Q: What is the target, and where is its binding site?

A: It is a pentapeptide repeat-containing protein from Actinomycetes. The site spans loops and helical segments, mixing arginines with leucines and alanines.

Q: Here is the target: LLLKTSELARAKAPGRKKNPRGAALRGARLSGANLRGANLRGAYLIAADLSRADLRTADLIGADLRDANLRGADLRGAVFLTQPQLNAAHGDPKTHIPPPLTRPTHWT

And here is the starting antibody Fv, numbered sequentially along each chain: VH: QVQLQQSGTELVMPGASVKMSCKASGYDITDYAMHWVKQRPGQGLEWIGSILKAFNIISHNEKFKGKATLTVDESSSTAYMQLSSLTSEDSAVYFCSRSDDGQNRLDYWGQGTSVTVSS VL: DIVLTQSPAILSVSPGERVSFSCRASQNIKNYLHWYQQRTNESPRLIIKYASTLLSGIPSRFSGSGSGTDFTLSINSVESEDIADYYCQQGNSNLLTFGGGTKLELK

Predicted complex (target, then binder):
């Protein structure tokens, strides 16, 4: 199944993780949102616009961040965030990443 | 079929609090954000805030932080908004409305709750 | 904050006339602009989503256009049932804003 990013945001993603709570956040428009400490466990954030969002201390265990826009987002202290999750997303030099994670090479 | 049924008219004293309800049917209230919108007599629509219970995401228009408290009771499929420290500026009709899939468009609306704050 | 400016505040028209409603955003909101109709003593009703897509059941005389910052709602032949207030609303972020509204009235 090959979809453009915007089409993927509106379609239920086939795949390895299904989250009964997550349909509400696919392609979600969360730019600049205050998500500090939010419970995003297992959330389907596929193609969500999280640009400039405050995600400090948010719980992202198992969240699907494929094609999510993290440009300018603040992920310091994010709980259980993994390198593969970051690698699947899009960020920029302003994205704040918690140690020990590293900035994916495809980010500009 | 999605329906949002709001609680009835409130007549309240200045300085008091009021808590109004919005009962959702036809869908799982925790999966969609519930929004609240204010409309003073003869005035336009003003967004108050929203709550997405499944992820405990609560957002407010800055003007209403500290004024409005948004909750959802999953077991009764009912959203609530409490307004505190009421003044005459709070006399208005308050609507609940549902957004779809995080897209922030308001596709279903309740009938509105009228609040009058006596002078 | 994303400010939406609607103009004019009031449109007074005769039945059958074409009318247009303007909504301008203070910043680029792509196509995340939605239009609502509110008749007297009723709840608002979503009539156009994503700037140009009519909701099911909305008459074809309604249309929407625009993207970015400049948006237009049009009714190509006004009917008496169209008398209402019209609001634009941006959903580009989770901090929603409405325009100030345009009242459509009959002469």
């Amino acid at each position: 199944l090959l979809l453009k990013t915007s089409e993927l945001a509106r379609a239920k993603a086939p795949g390895r993780k299904k989250n009964p709570r997550g349909a509400a956040l696919r392609g979600a428009r969360l730019s600049g949102a205050n998500l500090r400490g939010a419970n995003l466990r297992g959330a389907y954030l596929i193609a969500a616009d999280l640009s400039r969002a405050d995600l400090r201390t948010a719980d992202l265990i198992g969240a699907d961040l494929r094609d999510a826009n993290l440009r300018g987002a603040d992920l310091r202290g994010a709980v259980f965030l993994t390198q593969p999750q970051l690698n699947a997303a899009h960020g920029d030099p302003k994205t704040h990443i918690p140690p020990p994670l590293t900035r994916p090479t495809h980010w500009t | 079929q999605v329906q949002l049924q709001q609680s009835g008219t409130e007549l309240v004293m200045p300085g008091a609090s009021v808590k109004m309800s919005c009962k959702a049917s036809g869908y799982d209230i925790t999966d969609y954000a519930m929004h609240w919108v204010k409309q003073r007599p003869g005035q336009g629509l003003e967004w108050i805030g929203s709550i997405l219970k499944a992820f405990n995401i609560i957002s407010h228009n800055e003007k209403f932080k500290g004024k409005a408290t948004l909750t959802v009771d999953e077991s009764s499929s009912t959203a609530y908004m409490q307004l505190s420290s009421l003044t005459s500026e709070d006399s208005a009709v308050y609507f609940c409305s549902r957004s779809d899939d995080g897209q922030n468009r308001l596709d279903y609306w309740g009938q509105g709750t009228s609040v009058t704050v006596s002078s | 904050d994303i400010v939406l400016t609607q103009s004019p505040a009031i449109l007074s028209v005769s039945p059958g006339e074409r009318v247009s409603f303007s909504c301008r955003a203070s910043q680029n909101i792509k196509n995340y602009l939605h239009w609502y109709q509110q008749r007297t003593n009723e709840s608002p009703r979503l009539i156009i989503k994503y700037a140009s897509t009519l909701l099911s059941g909305i008459p074809s005389r309604f249309s929407g256009s625009g993207s970015g910052t400049d948006f237009t709602l049009s009714i190509n032949s006004v009917e008496s049932e169209d008398i209402a207030d019209y609001y634009c609303q941006q959903g580009n972020s989770n901090l929603l804003t409405f325009g100030g509204g345009t009242k459509l009235e009959l002469k």

What evidence do we have?

A: Structures and outcomes alike are predictions, with no measured affinities behind them. Each trial modifies the best design so far, the baseline, and is compared with it.

Q: Trial 1 combines heavy L52E/F55W with light Y32V. What do the original residues touch?

A: Heavy L52 rests against target A24 and L25, and heavy F55 against target R21, L25, L40 and A43. Light Y32 lies against target R29 and hydrogen-bonds to it. The combination is predicted to impair binding severely. No reliable pose emerges, though placing a charge on a hydrophobic patch may contribute.

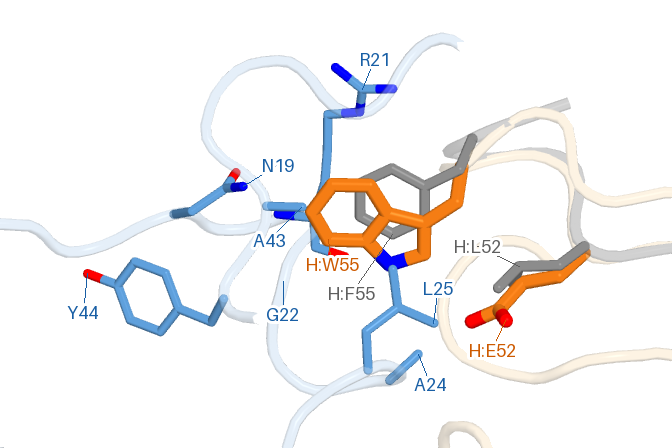
Heavy L52E/F55W overlaid on the baseline pose near target R21, A24 and L25, with old side chains gray, new ones orange and target residues blue. In every panel, a dashed line is a polar contact in that particular model; the text goes by what most predictions agree on, which may be fewer bonds.

Q: What about light S93Y/N94R in trial 2?

A: Light S93 grazes target R29 and S31. Light N94 shares a backbone hydrogen bond with target R29 and contacts target L30 and A33. The pair badly underperforms in silico, without a dependable pose. Crowding or repulsion between arginines could be responsible.

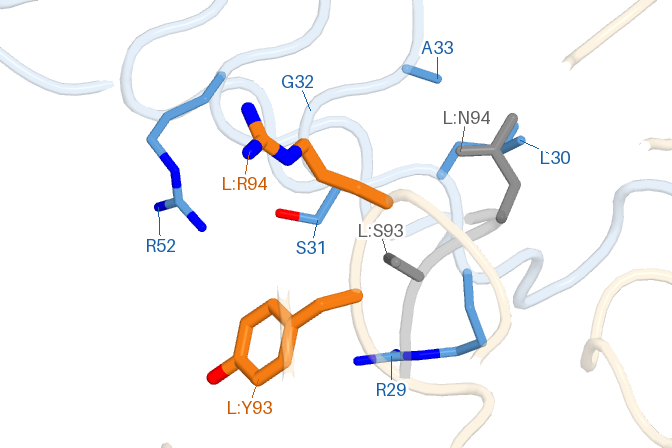
Light S93Y/N94R overlaid on the baseline pose near target R29, L30 and S31.

Q: Trial 3 is heavy F55W/Q103F/N104W. What happens?

A: Heavy F55 covers the patch around target L25, while heavy Q103 and N104 hydrogen-bond to the backbone of target G27 and R29, respectively. The set is expected to reduce affinity sharply. The complex is uncertain, and three enlarged side chains may be too much together.

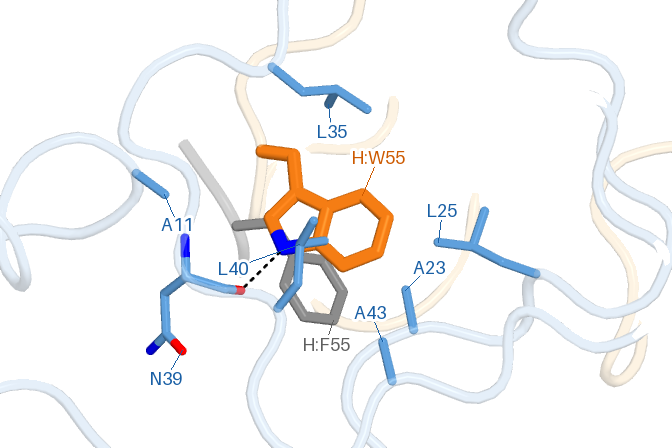
Heavy F55W near target L25, L40 and A43.

Q: And light Y32D/Y50F in trial 4?

A: Light Y32 contacts and hydrogen-bonds to target R29, and light Y50 brushes target R10. Predicted binding is greatly impaired, with no trustworthy pose. Aspartate could attract arginine, but perhaps that cannot replace a broad aromatic face.

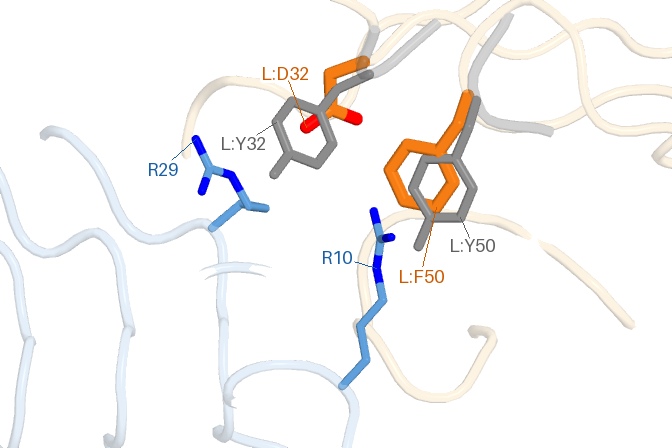
Light Y32D/Y50F overlaid on the baseline pose near target R10 and R29.

Q: What does heavy A54G do in trial 5?

A: The alanine only skims target R21. Expected affinity is essentially unchanged, so the starting design remains the baseline. Glycine just reaches target N39, and the missing methyl seems to matter little.

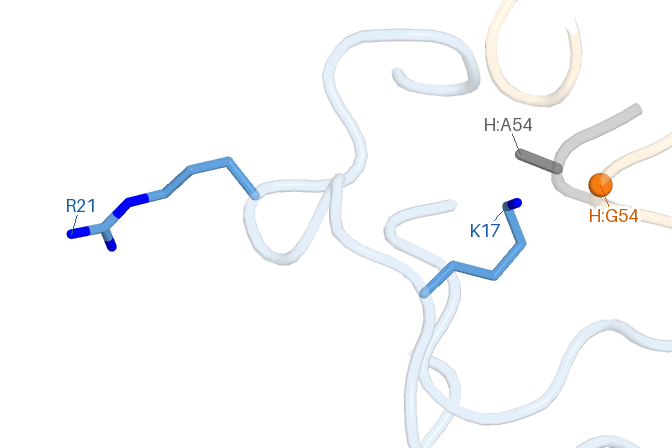
Heavy A54G near target K17 and R21.

Q: How does trial 6, heavy Y32F/N104W, fare?

A: Heavy Y32 has no lasting target contact, and heavy N104 bonds to the backbone of target R29. The pair is predicted to improve binding and becomes the baseline. Tryptophan keeps that bond and lies against target R29 and L30, while the pose shifts and light Y32 loses its hydrogen bond. The added surface plausibly helps, although neither replacement is tested alone.

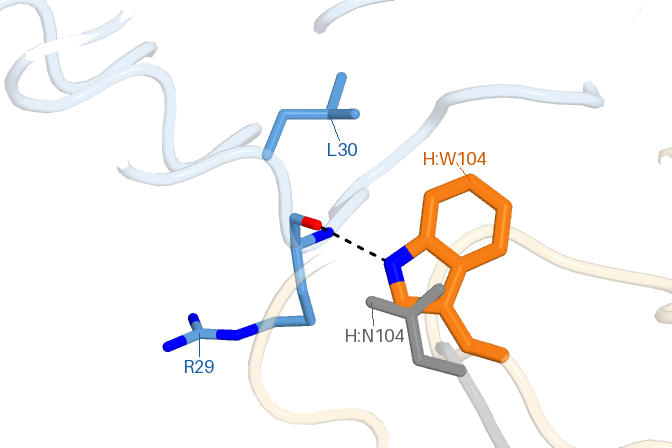
Heavy N104W near target R29 and L30.

Q: Trial 7 pairs heavy F55R with light Y32F. What follows?

A: Heavy F55 covers its patch and now shares a backbone hydrogen bond with target N39. Light Y32 leans on target R29. In silico, this variant underperforms by a wide margin and has no reliable pose. Arginine probably suits neither the target's leucines nor its nearby R21, but the light replacement may also matter.

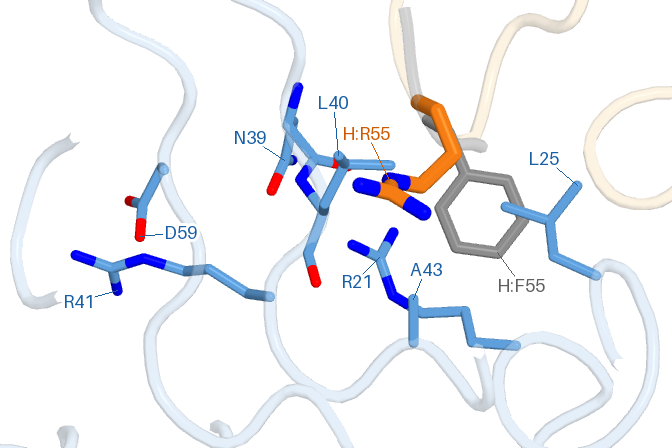
Heavy F55R overlaid on the baseline pose near target R21, L25 and L40.

Q: What about light N92L in trial 8?

A: This asparagine hydrogen-bonds to target R29 through both side chain and backbone. The replacement is expected to reduce affinity. Leucine keeps only the backbone bond. Nearby, heavy G102 loses its bond to target R29 and heavy Q103 its bond to target G27, though the backbones of heavy Q103 and light G91 gain bonds to target R29. That arginine seems to prefer a polar partner here.

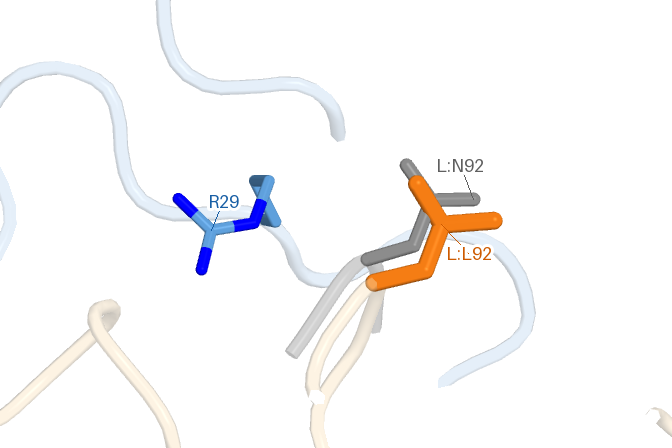
Light N92L beside target R29.

Q: And heavy F55I in trial 9?

A: The phenylalanine touches target R21, L25, L40 and A43. Isoleucine outperforms it in silico and joins the baseline. In a shifted pose, it contacts target L25, N39 and L40 and keeps the backbone bond to target N39. Heavy I57 reaches target A38, while heavy A54 loses a bond to target R21. A compact hydrophobe may fit this arrangement better.

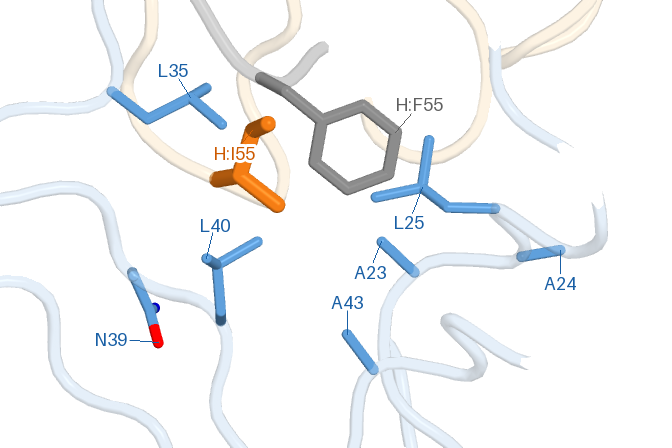
Heavy F55I near target L25, N39 and L40.

Q: Trial 10 combines heavy A54V/W104V with light Y32E. What is the result?

A: Heavy A54 grazes target A23 and N39. Heavy W104 contacts target R29 and L30, bonding to the arginine's backbone, and light Y32 also rests on that arginine. A large reduction in affinity is expected. The pose is unresolved, but removing two rings around target R29 is a plausible cause.

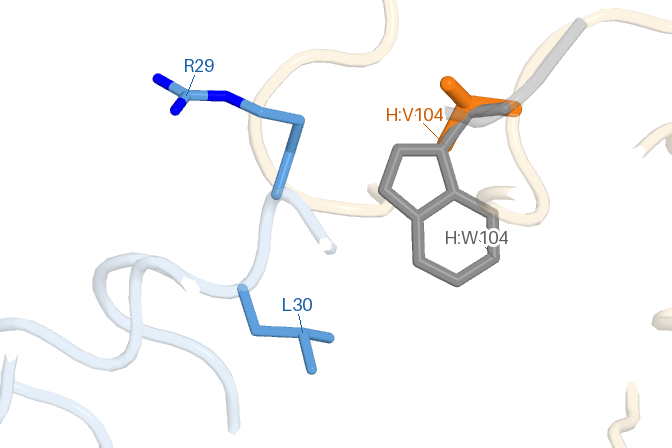
Heavy W104V overlaid on the baseline pose near target R29 and L30.

Q: What does light S93R do in trial 11?

A: The serine makes only glancing contact with target R29 and S31. Even so, replacing it is predicted to impair binding severely, leaving no dependable pose. A long, positive side chain may be hard to accommodate near target R29.

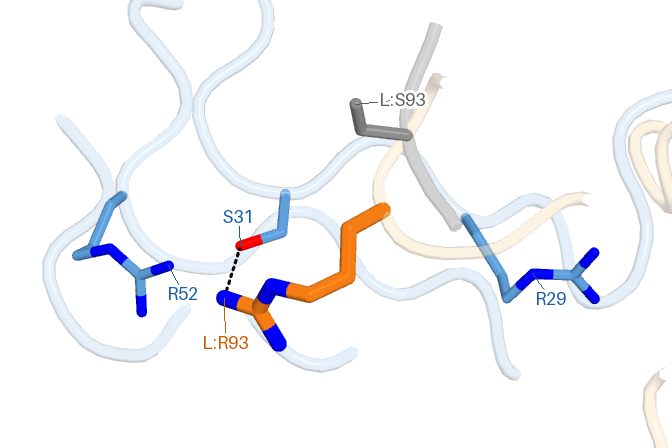
Light S93R near target R29, S31 and R52.

Q: How about heavy G102W with light N94W in trial 12?

A: Heavy G102 bonds backbone to backbone with target R29, and light N94 touches target L30. The variant greatly underperforms in silico and cannot be placed reliably. Glycine may allow a close approach that tryptophan blocks, though either replacement could contribute.

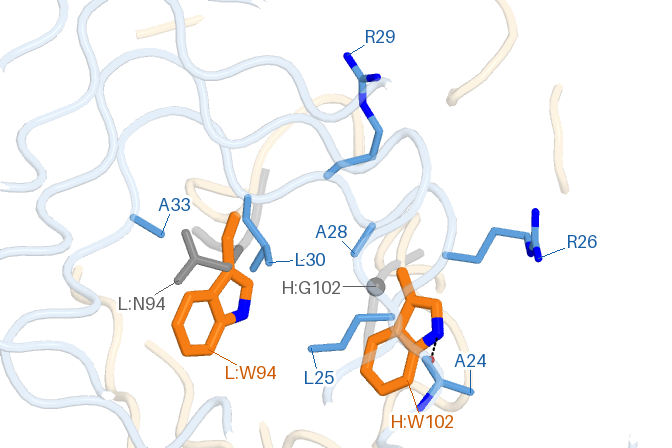
Heavy G102W and light N94W near target A28, R29 and L30.

Q: And heavy G102I with light Y32E in trial 13?

A: Both original residues engage target R29, the glycine through its backbone and the tyrosine through its ring. This pair is expected to reduce affinity steeply. With no convincing pose, crowding and lost aromatic contact remain possible explanations.

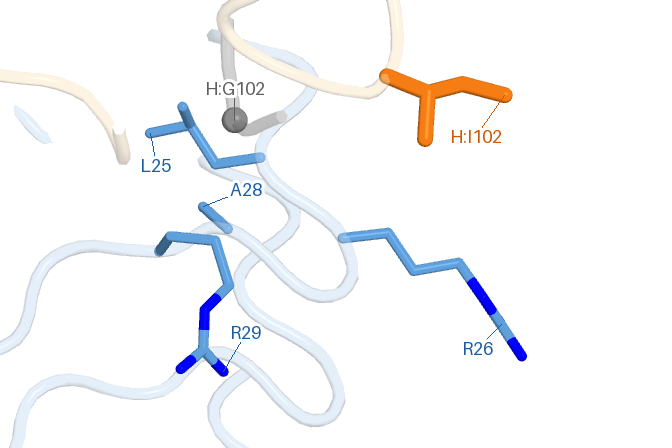
Heavy G102I overlaid on the baseline pose near target R26, A28 and R29.

Q: Trial 14 is light N94F. What changes?

A: The asparagine sits against target L30. Predicted binding stays about level, and the baseline is kept. The pose shifts, phenylalanine makes a backbone bond with target R29, and heavy I57 leaves target A38. Backbone bonding needs no particular side chain, which may explain the tolerance.

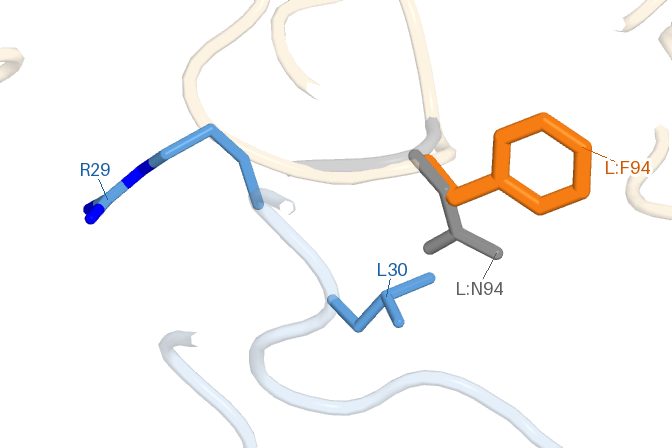
Light N94F near target R29 and L30, with the baseline overlaid on the new pose.

Q: What about light S93V in trial 15?

A: Again, the serine brushes target R29 and S31. Valine is predicted to impair binding greatly. The antibody adopts a different pose, with valine against target L35. Serine's faint contacts do not explain this, but it might support the loop's shape.

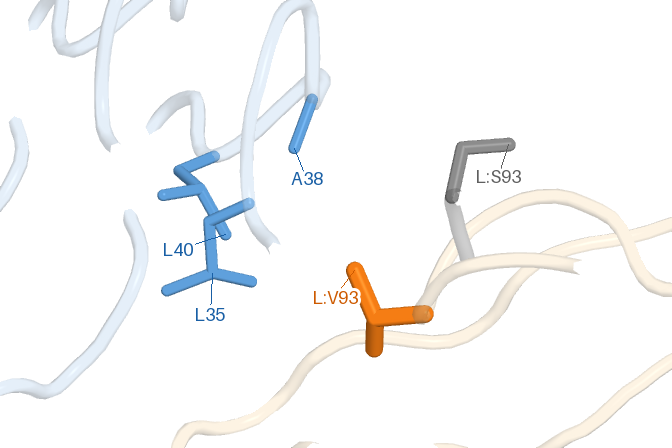
Light S93V near target L35, A38 and L40, with the baseline overlaid on the new pose.

Q: How does heavy Q103N/D107E fare in trial 16?

A: Heavy Q103 hydrogen-bonds to the backbone of target R26 and G27, whereas heavy D107 has no persistent target contact. The pair underperforms in silico. Asparagine merely skims target G27 and R29, and glutamate gains no stable contact. The shorter amide probably lacks reach, although its effect is not isolated.

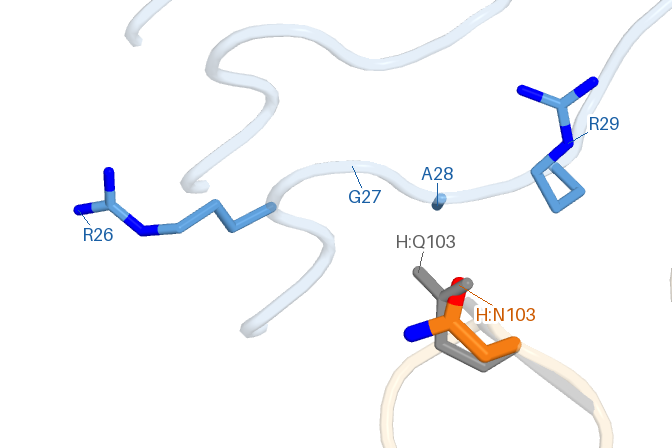
Heavy Q103N near target R26, G27 and R29.

Q: And heavy I55T in trial 17?

A: Isoleucine contacts target L25, N39 and L40. Threonine is expected to reduce affinity. It retains the backbone bond to target N39 and contact with target L40 but loses target L25, while heavy I57 loses target A38. A smaller, more polar side chain likely covers the patch less well.

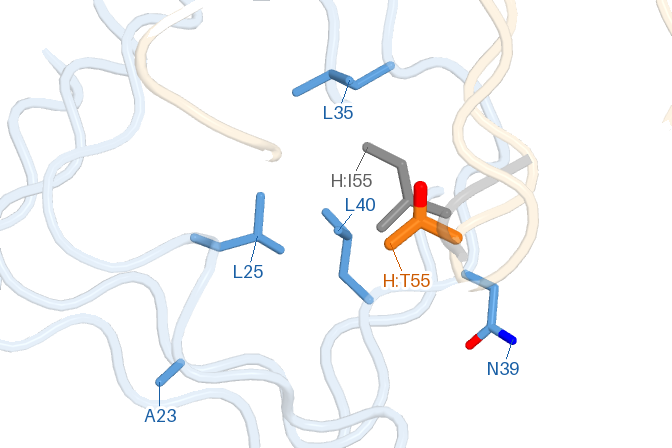
Heavy I55T near target L25, N39 and L40.

Q: Trial 18 is heavy D31L/I55F/D100Y. What happens?

A: Heavy D31 grazes target N19, heavy I55 contacts target L25, N39 and L40, and heavy D100 has no lasting target contact. The set is expected to enhance affinity and becomes the baseline.

In a shifted pose, heavy L31 and Y100 both hydrogen-bond through their backbones to target R16. Heavy L31 meets target P20 and R21, while heavy Y100 and F32 lie against target R16. Heavy F55 adds target R21 and A24, heavy L52 gains target L25, and heavy I57 loses target A38. The wider contact area probably helps, but no single replacement can take the credit.

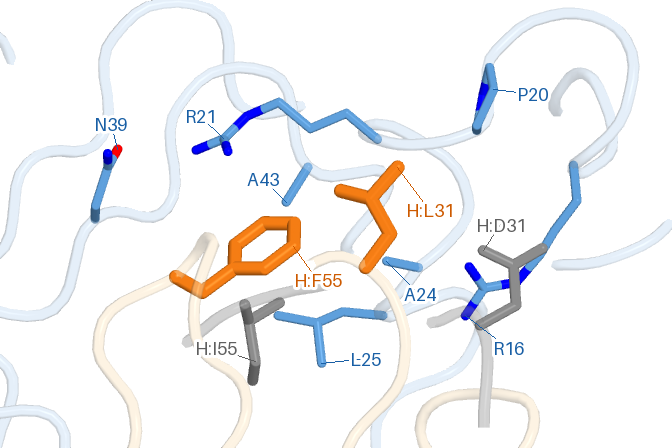
Heavy D31L/I55F near target R16, P20, R21 and L25.

Q: Which design is best overall?

A: The one from trial 18: VH: QVQLQQSGTELVMPGASVKMSCKASGYDITLFAMHWVKQRPGQGLEWIGSILKAFNIISHNEKFKGKATLTVDESSSTAYMQLSSLTSEDSAVYFCSRSYDGQWRLDYWGQGTSVTVSS VL: DIVLTQSPAILSVSPGERVSFSCRASQNIKNYLHWYQQRTNESPRLIIKYASTLLSGIPSRFSGSGSGTDFTLSINSVESEDIADYYCQQGNSNLLTFGGGTKLELK

It carries heavy D31L/Y32F/D100Y/N104W, with heavy F55 restored and the light chain unchanged. It far outperforms the start in silico, and its interface is modelled with confidence.

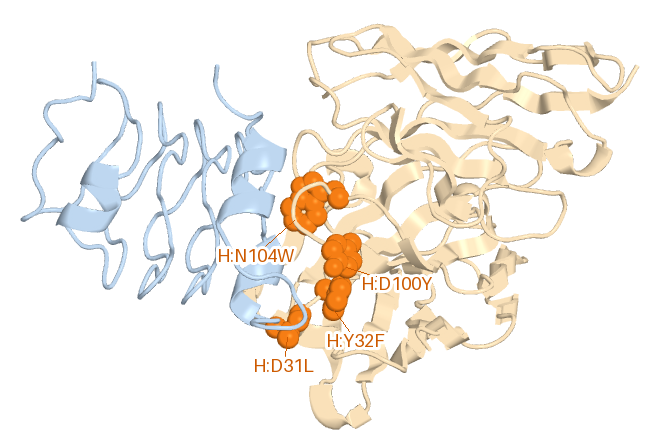
The final complex, with the target pale blue, the binder pale orange and side chains that differ from the start as orange spheres.

Q: What does this target want from a binder?

A: The predictions favor surrounding target R29 with rings and hydrogen bonds: aromatic heavy W104 and light Y32, polar light N92, and the backbone of the small heavy G102. Next to these, heavy Q103 appears to supply an amide long enough to reach the target's backbone.

They also favor a sizeable hydrophobe at heavy 55, over target L25 and L40. Isoleucine leads in the direct comparison, though the best design has phenylalanine. Leucine at heavy 31 and aromatics at heavy 32 and 100 extend the interface toward target R16 and P20, with support only from combined replacements.

The predictions argue against enlarging light S93, or placing leucine at light 92 or threonine at heavy 55. Less certainly, because these come in combinations, they disfavor charge at heavy 52 or 55, tryptophan at heavy 55, bulk at heavy 102 and losing the ring at light 32. Despite the site's many arginines, no variant introducing an acidic residue is predicted to improve binding, and the favored design meets them with nonpolar surfaces and neutral hydrogen bond partners.